# A nanobody against Mediator subunit 31

The binder covers a mostly helical surface on Mediator of RNA polymerase II transcription subunit 31. Aromatic and aliphatic side chains are interspersed here with polar groups, and the nanobody meets them with its CDR loops and part of its framework.

Target sequence: MAALTNPDGKTRFEIELEFVQCLANPFYLNYLAQGKYLQDDAFLQYLEYLDYWRQPEYVKFLSYPSFTLNALDLLRQPKFRQDIMVADTANRIMDDMLISMQSPKEI

Starting nanobody: QVQLQESGGGLVQAGGSLRLSCAASGSTVSSYPMGWYRQAPGKQRELVAVIVDKYTNYADSVKGRFTISRDNAKNTVYLQMDSLRPEDTAVYYCNAQAFSILSERYWGQGTQVTVSS

Modelled complex:
């Protein structure tokens, strides 16, 4: 995506942070599936490289660490990569995530 | 902050057409996923169509009849609805969703579409 290419003045860290956080958004994943990125072995290897965001010194920068890291896990599954091609699937995942963020916490 | 305003709804006979518009203000949404949802009385809000960048996707029930499009110069998203059926009767809502801020999700007030047989 043009917005995620390396524009002048951004570090590799900033670019990868912006990209990895988009992966938490199932409509972004639908976009990647429609663009055939999820069928590209080189792209899938890049997603494996992004596992470094699980390390404590990196995970602290994520706005949605659980959702983001779960997305990296799901993207390893061929069935998920096929299912996320369907807009209704992406919408259902988004609704579930939003409900999860609104759930009352135990005291 | 983004504000969304739908227009173009109304009463139409089955087989007819309507074009809905969703004008965005407050901030540009040219890079946001945008979508149309609908809610019939007593039913859950359901996705109708979504546009992300140049890619479109539709619910099975509207494929081939509805077309989503975007005019970034006007900060506006459209839903062309052809071959309308009574089951398309609903309040139609426009939605914008930021990519990386999941709680940044905006809804319009909705526009009523009523399809009479």
């Amino acid at each position: 995506m043009a917005a995620l290419t390396n524009p002048d003045g951004k570090t590799r860290f900033e670019i990868e942070l912006e990209f990895v956080q988009c992966l938490a958004n199932p409509f972004y994943l639908n976009y990647l599936a429609q663009g055939k990125y999820l069928q590209d072995d080189a792209f899938l290897q890049y997603l494996e490289y992004l596992d470094y965001w699980r390390q404590p010194e990196y995970v602290k920068f994520l706005s949605y660490p659980s959702f983001t890291l779960n997305a990296l896990d799901l993207l390893r599954q061929p069935k998920f990569r096929q299912d996320i091609m369907v807009a209704d699937t992406a919408n259902r995942i988004m609704d579930d995530m939003l409900i999860s963020m609104q759930s009352p916490k135990e005291i | 902050q983004v504000q969304l305003q739908e227009s173009g709804g109304g009463l139409v006979q089955a087989g007819g057409s309507l074009r809905l518009s969703c004008a965005a203000s407050g901030s540009t949404v040219s890079s946001y996923p945008m979508g149309w949802y609908r809610q019939a009385p007593g039913k859950q809000r359901e996705l109708v169509a979504v546009i992300v960048d140049k890619y479109t996707n539709y619910a099975d029930s509207v494929k081939g009849r509805f077309t989503i499009s975007r005019d970034n110069a006007k900060n506006t998203v459209y839903l062309q609805m052809d071959s309308l059926r009574p089951e398309d009767t609903a309040v139609y809502y426009c939605n914008a969703q930021a990519f990386s801020i999941l709680s940044e999700r905006y809804w319009g007030q909705g526009t009523q579409v009523t399809v009479s047989s």

Every structure described here, like every gain, loss or neutral result, is a computational estimate and not a measurement. Residues are numbered sequentially along each chain, without an antibody numbering scheme. Each step makes substitutions in the parent sequence, the best design up to that point, and is compared with it.

## CDR3 and CDR2 across the helical face

Step 1, Q97G, gives a large predicted loss. In the parent, Gln97 of CDR3 rests against the target's Met94, whereas the glycine variant cannot be placed reliably on the target. Removing the side chain probably costs that contact and may also loosen the base of the loop.

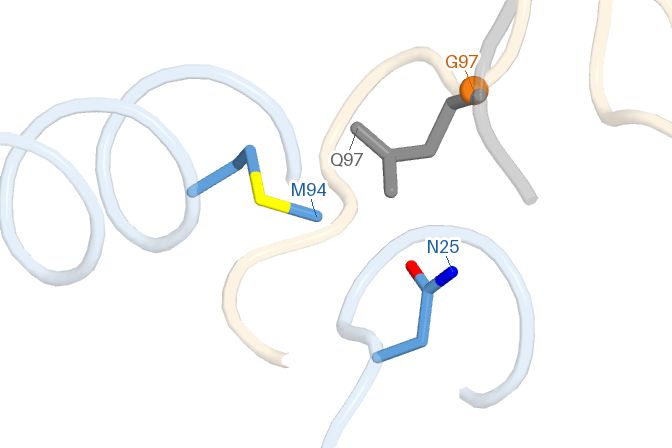
Q97G overlaid on the parent's pose near Asn25 and Met94, with the old side chain in gray, the new residue in orange and target residues in blue. Dashes in these pictures mark polar contacts in a single prediction; some don't hold up in repeat predictions, and the text doesn't count them.

Step 2, V52I/A59S in CDR2, brings a predicted gain. Val52 lay against the target's Tyr31, and the longer isoleucine also reaches Phe27. Ser59 grazes the target's Asp88, where alanine had no steady contact. The binder's Asp60 gains a backbone hydrogen bond to Asp88, although this brings like charges together. Meanwhile, binder residues Pro33 and Asp53 lose their packing against Phe27 and Tyr31, respectively, and Arg105 loses its salt bridge to the target's Asp95. Fuller coverage of the aromatic rings is a plausible benefit, but neither substitution can be credited alone. Both are carried forward.

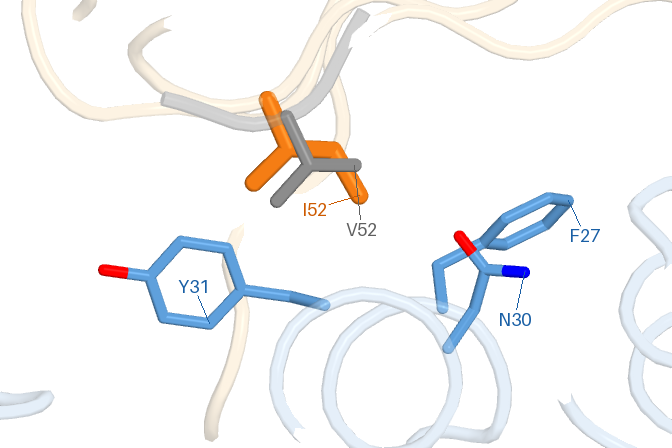
V52I with the target's Phe27, Asn30 and Tyr31.

In step 3, D53G produces a large predicted loss. Asp53 of CDR2 only brushes the target's Tyr31 in this parent, yet the variant has no dependable binding pose. So light a contact does not explain the result, and the aspartate may instead help shape its own loop.

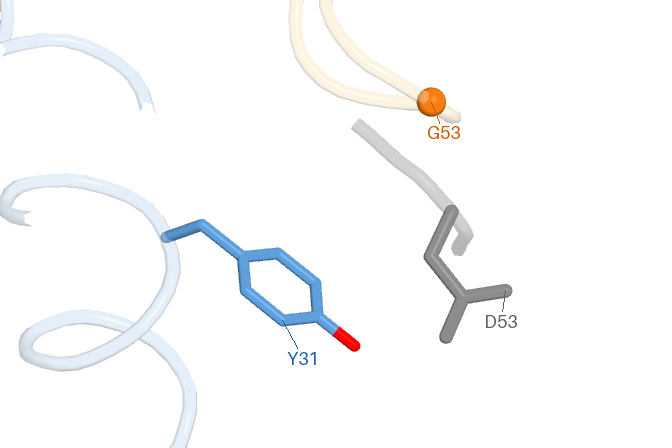
D53G beside the target's Tyr31.

Step 4 makes F99I in CDR3, for a predicted gain. Like the phenylalanine, Ile99 sits against the target's Cys22 and Tyr28 and hydrogen-bonds through its backbone to Asn25. With the partners unchanged, the inference is that a compact, branched side chain fits this spot better than a ring. Ile99 joins the parent sequence.

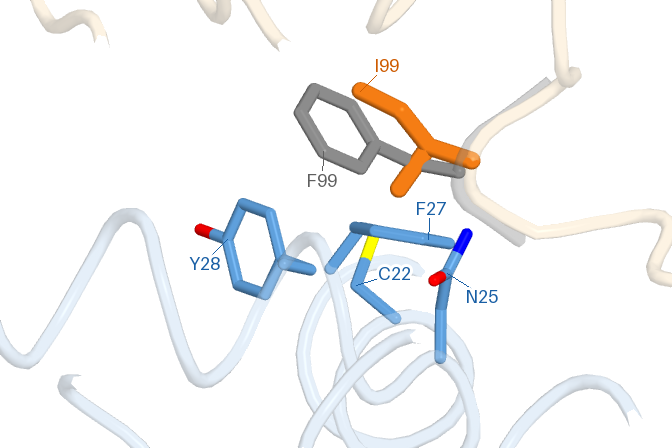
F99I among the target's Cys22, Asn25, Phe27 and Tyr28.

A large predicted loss follows N57L in step 5. Asn57 of CDR2 hydrogen-bonds to the backbone of the target's Met85 and contacts Ala87. Leucine keeps Ala87 and reaches the target's Asn30, but its side chain cannot form the hydrogen bond. The framework's Leu47 also loses contact with Ala87. The new packing appears to be poor compensation for the polar link.

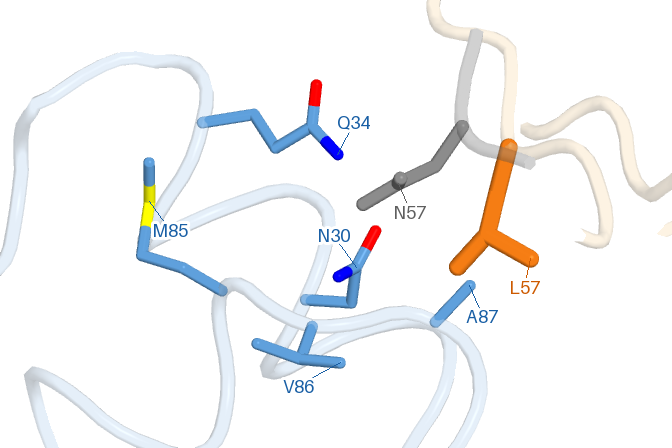
N57L near the target's Asn30, Met85 and Ala87.

Step 6, I99Y, comes out as a predicted loss. The tyrosine preserves this CDR3 position's contacts with the target's Cys22 and Tyr28, along with the backbone bond to Asn25, so the contacts alone offer no explanation. Isoleucine has now outperformed both phenylalanine and tyrosine, which suggests that the site prefers a smaller aliphatic shape.

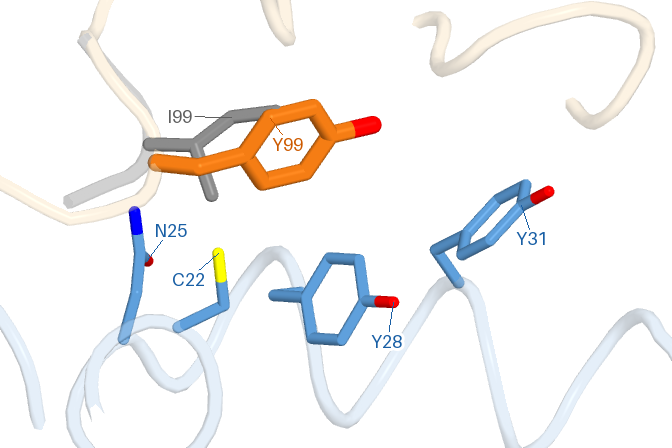
I99Y with the target's Cys22, Asn25, Tyr28 and Tyr31.

With N57Y, step 7 shows a large predicted loss. No trustworthy complex emerges to replace the one in which the binder's Asn57 meets the target's Met85 backbone and Ala87. Tyrosine can donate a hydrogen bond, but its hydroxyl sits at the far end of a bulky ring, probably too far out to stand in for the short amide.

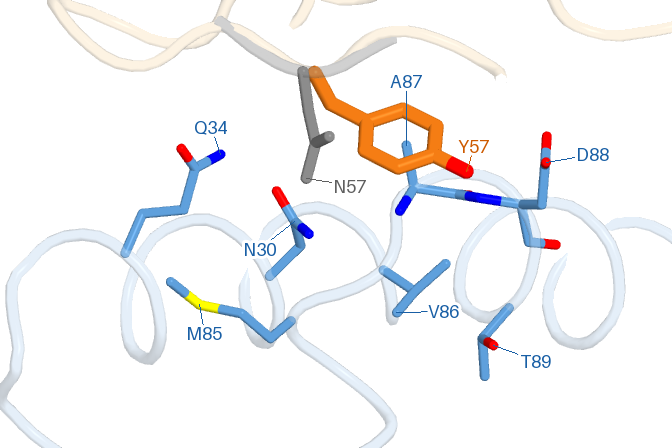
N57Y overlaid on the parent's pose near the target's Gln34, Met85 and Ala87.

## The Leu102 site and the aromatic patch

Step 8 combines Q97L/L102F in CDR3, and the predicted loss is large. The parent's Gln97 contacts the target's Met94. Its Leu102 nestles among Ala24, Asn25, Tyr64, Phe67 and Met101 of the target, with a backbone hydrogen bond to Tyr64. The variant's placement is uncertain. A ring may crowd the leucine's site, or position 97 may need its amide, and this step cannot separate the two.

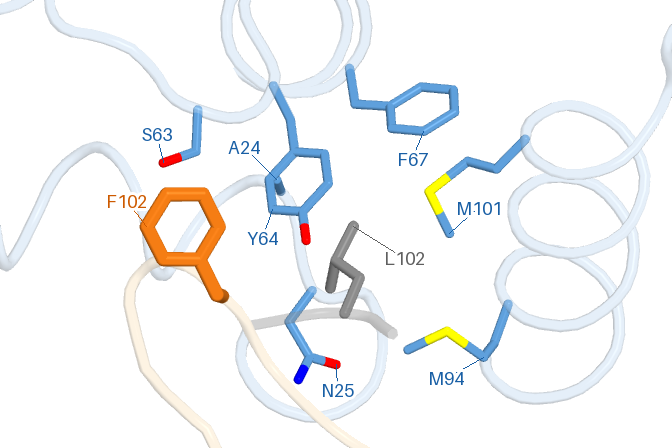
L102F overlaid on the parent's pose among the target's Ala24, Asn25, Tyr64, Phe67 and Met101.

Y58F/L102W, in step 9, leads to a large predicted loss. Tyr58 of CDR2 had only a glancing contact with the target's Ala87, while the binder's Leu102 was closely surrounded, and the variant yields no reliable pose. Replacing leucine with the much larger tryptophan seems the likelier cause, although the missing tyrosine hydroxyl could contribute.

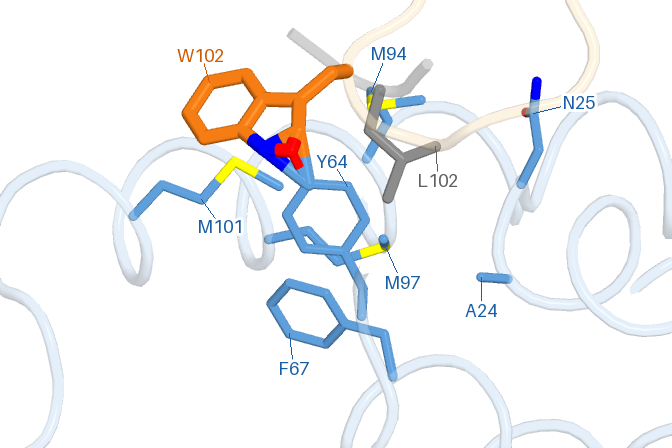
L102W with the target's Ala24, Tyr64, Phe67 and Met101.

Step 10, I52L, leaves the prediction essentially unchanged. The CDR2 side chain stays against the target's Tyr31 and exchanges Phe27 for Tyr28. Either branching pattern seems able to find a nonpolar partner in this aromatic patch. The parent sequence keeps Ile52.

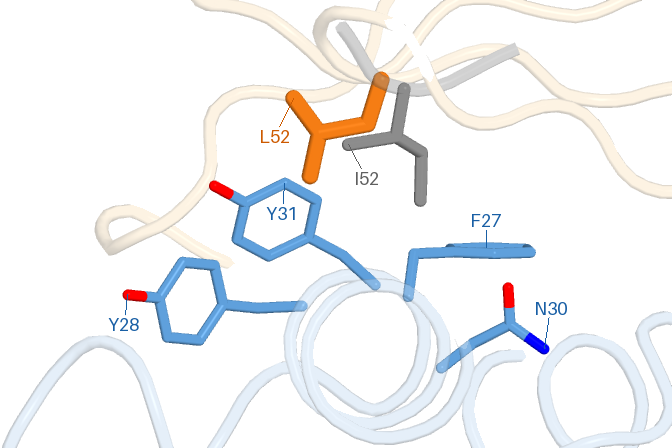
I52L beside the target's Phe27, Tyr28 and Tyr31.

For Y55F/R105Q, step 11 returns a large predicted loss. In the parent, Tyr55 of CDR2 covers the target's Tyr31, Gln34 and Gly35, and Arg105 of CDR3 leans on Leu98. The variant has no well-defined position on the target. It lacks both a hydroxyl and a positive charge that can pair with the target's Asp95, and either omission could matter.

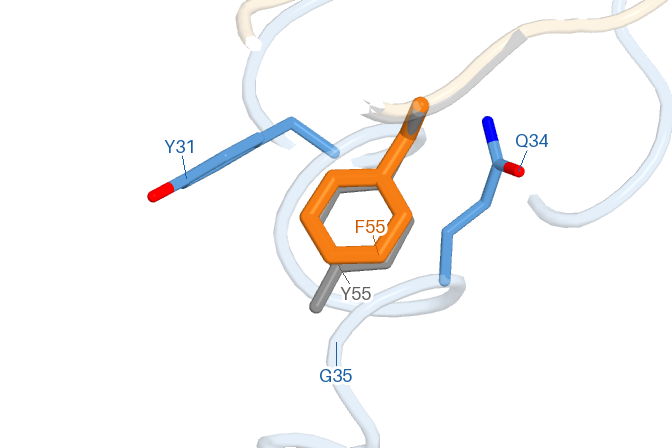
Y55F overlaid on the parent's pose beside the target's Tyr31, Gln34 and Gly35.

Step 12 introduces Q97Y, with a large predicted loss. The binder's Gln97 had rested on the target's Met94, and with tyrosine the binding arrangement becomes uncertain. Aromatic rings often pair well with methionine, but this position has now fared badly with both a bigger residue and a smaller one. Glutamine's slim, polar side chain may suit the available space especially well.

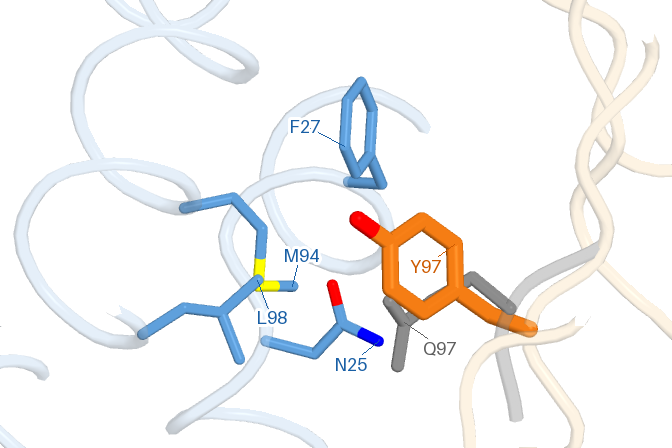
Q97Y overlaid on the parent's pose near the target's Asn25, Phe27, Met94 and Leu98.

## The tip of CDR3

S100L yields a predicted gain in step 13. The binder's Ser100 only skimmed the target's Gln21, Cys22 and Tyr64, whereas leucine settles against Glu18, Gln21 and Cys22. The salt bridge from the binder's Arg105 to the target's Asp95 also returns. Glutamate and glutamine have nonpolar carbon stems, and leucine plausibly covers these and the cysteine better than serine can. The parent sequence takes on Leu100.

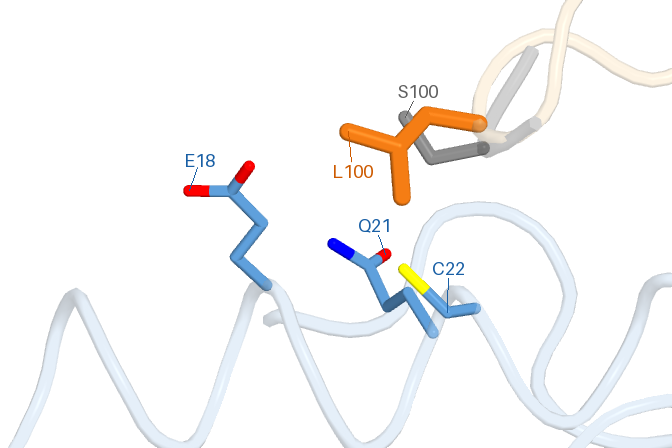
S100L with the target's Glu18, Gln21 and Cys22.

Step 14, L100E/L102F, results in a large predicted loss. Glu100 gives up the leucine's packing and makes only faint contact with the target's Gln21 and Tyr64, perhaps repelled by Glu18. Phe102 keeps the target's Asn25 but shifts toward Met94, Met97 and Met101, leaving Ala24, Phe67 and Tyr64, backbone hydrogen bond included.

The binder's Ala98 also loses its backbone bond to Asn25. Its Pro33 and Asp53, which in this parent again lie against the target's Phe27 and Tyr31, lose those contacts. The disruption is widespread and cannot be assigned to one substitution.

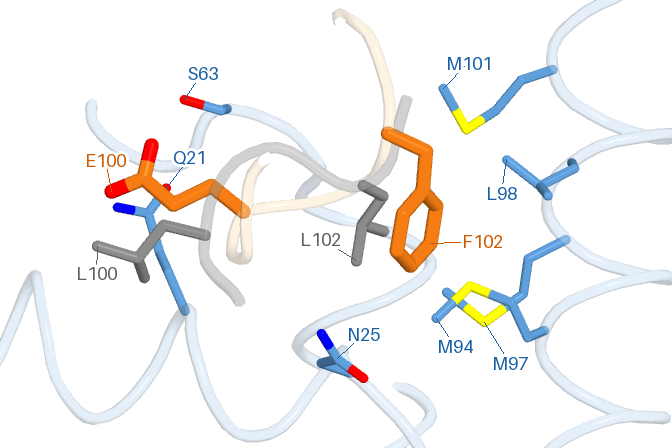
L100E/L102F near the target's Gln21, Asn25, Met94, Met97 and Met101.

## CDR2 and the neighboring loops

In step 15, N57R registers a large predicted loss. The parent's Asn57 fits against the target's Gln34 and Ala87 while bonding to the Met85 backbone. With arginine, no convincing pose is found. Arginine is rich in hydrogen-bond donors, but it is probably too long to present them where asparagine does.

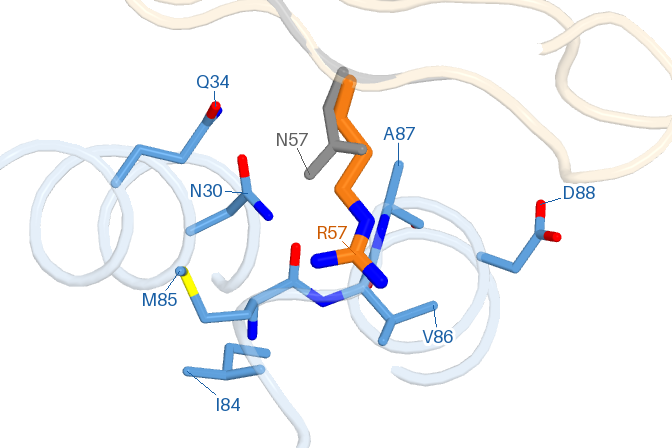
N57R overlaid on the parent's pose near the target's Gln34, Met85 and Ala87.

Step 16 is D53V, and it carries a large predicted loss. The binder's Asp53 lay against the target's Tyr31, but valine finds no lasting partner. The pose shifts, and the binder's distant Leu102 loses contact with the target's Ala24. As with glycine, the result is consistent with aspartate holding CDR2 in a suitable shape.

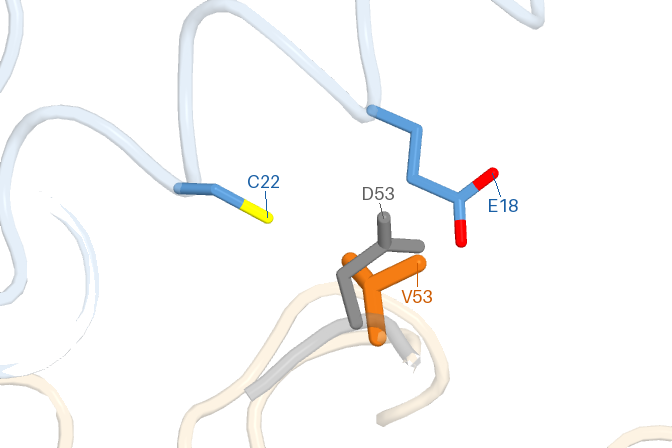
D53V with the target's Glu18 and Cys22, the earlier binder overlaid on the new pose.

D53S/S103G gives step 17 a large predicted loss. In the parent, Asp53 contacts the target's Tyr31, and Ser103 of CDR3 lightly touches Tyr64, Leu98 and Met101. The variant cannot be positioned with confidence. Losing the aspartate could be enough, given the earlier results at 53, but glycine might also make CDR3 too flexible.

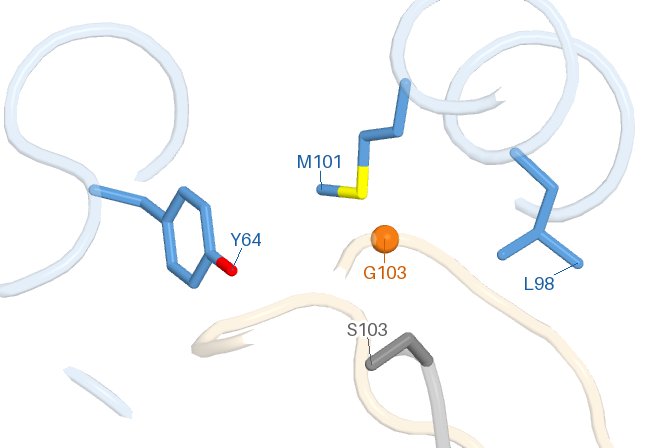
S103G near the target's Tyr64, Leu98 and Met101.

Step 18, N57D, amounts to a large predicted loss. The parent's contacts from Asn57 to the target's Gln34, Ala87 and Met85 give way to an unresolved pose. Aspartate is almost the same size as asparagine, but it is negatively charged and cannot donate a hydrogen bond to a backbone carbonyl. Taken with leucine, tyrosine and arginine, this points to a need for a short, neutral donor.

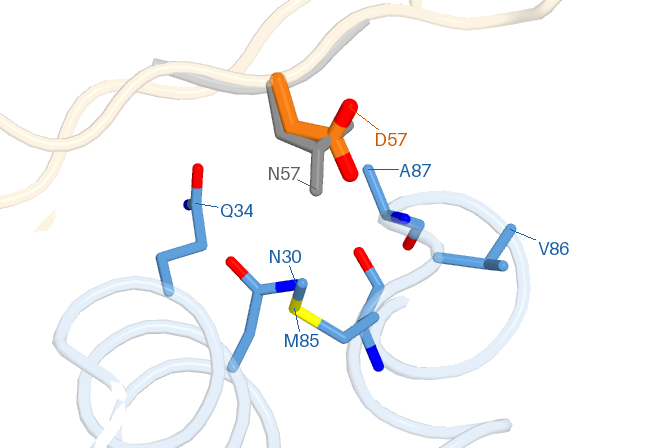
N57D overlaid on the parent's pose near the target's Gln34, Met85 and Ala87.

Step 19 makes P33I in CDR1, and the result is a predicted gain. Isoleucine lies against the target's Phe27, as proline did. Elsewhere, the binder's Thr56 gains a backbone hydrogen bond to the target's Gln34. The Asp60 backbone bond to the target's Asp88, which had lapsed, returns along with the close like charges. Binder residues Tyr37 and Asp53 give up their packing against Asn91 and Tyr31, respectively. Isoleucine may fit the ring better or let the binder settle a little differently. It is carried forward.

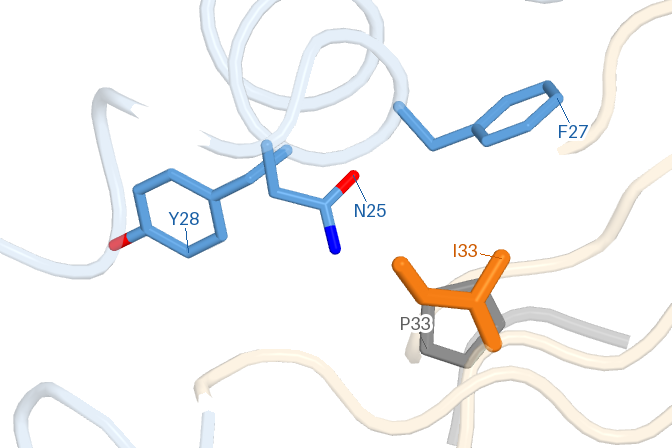
P33I with the target's Asn25, Phe27 and Tyr28.

## The whole interface

The best design overall carries P33I/V52I/A59S/F99I/S100L. It shows a large predicted gain over the starting nanobody, and its interface is modelled with confidence.

Final nanobody: QVQLQESGGGLVQAGGSLRLSCAASGSTVSSYIMGWYRQAPGKQRELVAVIIDKYTNYSDSVKGRFTISRDNAKNTVYLQMDSLRPEDTAVYYCNAQAILILSERYWGQGTQVTVSS

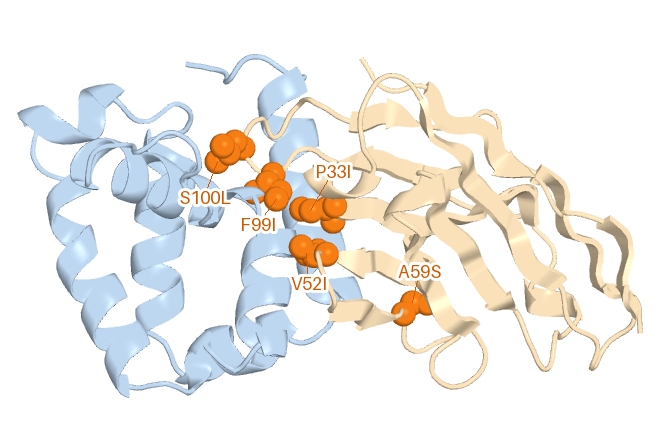
The whole final complex, with the target in pale blue, the binder in pale orange and side chains that differ from the start as orange spheres.

The predictions favor medium-sized aliphatic side chains against this target's aromatic and nonpolar surfaces. The binder's Ile33 and Val50 meet the target's Phe27, and isoleucine or leucine at 52 meets Tyr31. In CDR3, Ile99 suits the target's Cys22 and Tyr28, while Leu100 covers Glu18, Gln21 and Cys22. Leu102 fills the site lined by the target's Ala24, Asn25, Tyr64, Phe67 and Met101.

The favored polar residues are more specific. The binder keeps Asn57 for the target's Met85 backbone, Gln97 beside Met94, and Asp53, whose value may lie in loop shape since it ends without a steady target contact. Backbone hydrogen bonds tie binder positions 98 and 99 to the target's Asn25, 102 to Tyr64, 56 to Gln34 and 60 to Asp88. The binder's Tyr55 covers Tyr31, Gln34 and Gly35, and its Arg105 rests on Leu98. From the framework, Tyr37 hydrogen-bonds to the target's Asn91, and Leu47 contacts Ala87 and Asn91.

The predictions argue against replacing the binder's Asp53, Asn57 or Gln97, and against aromatic rings at 99. Rings at 102, a negative charge at 100 and the Y55F/R105Q pair also look unfavorable, though that evidence comes only from combined substitutions.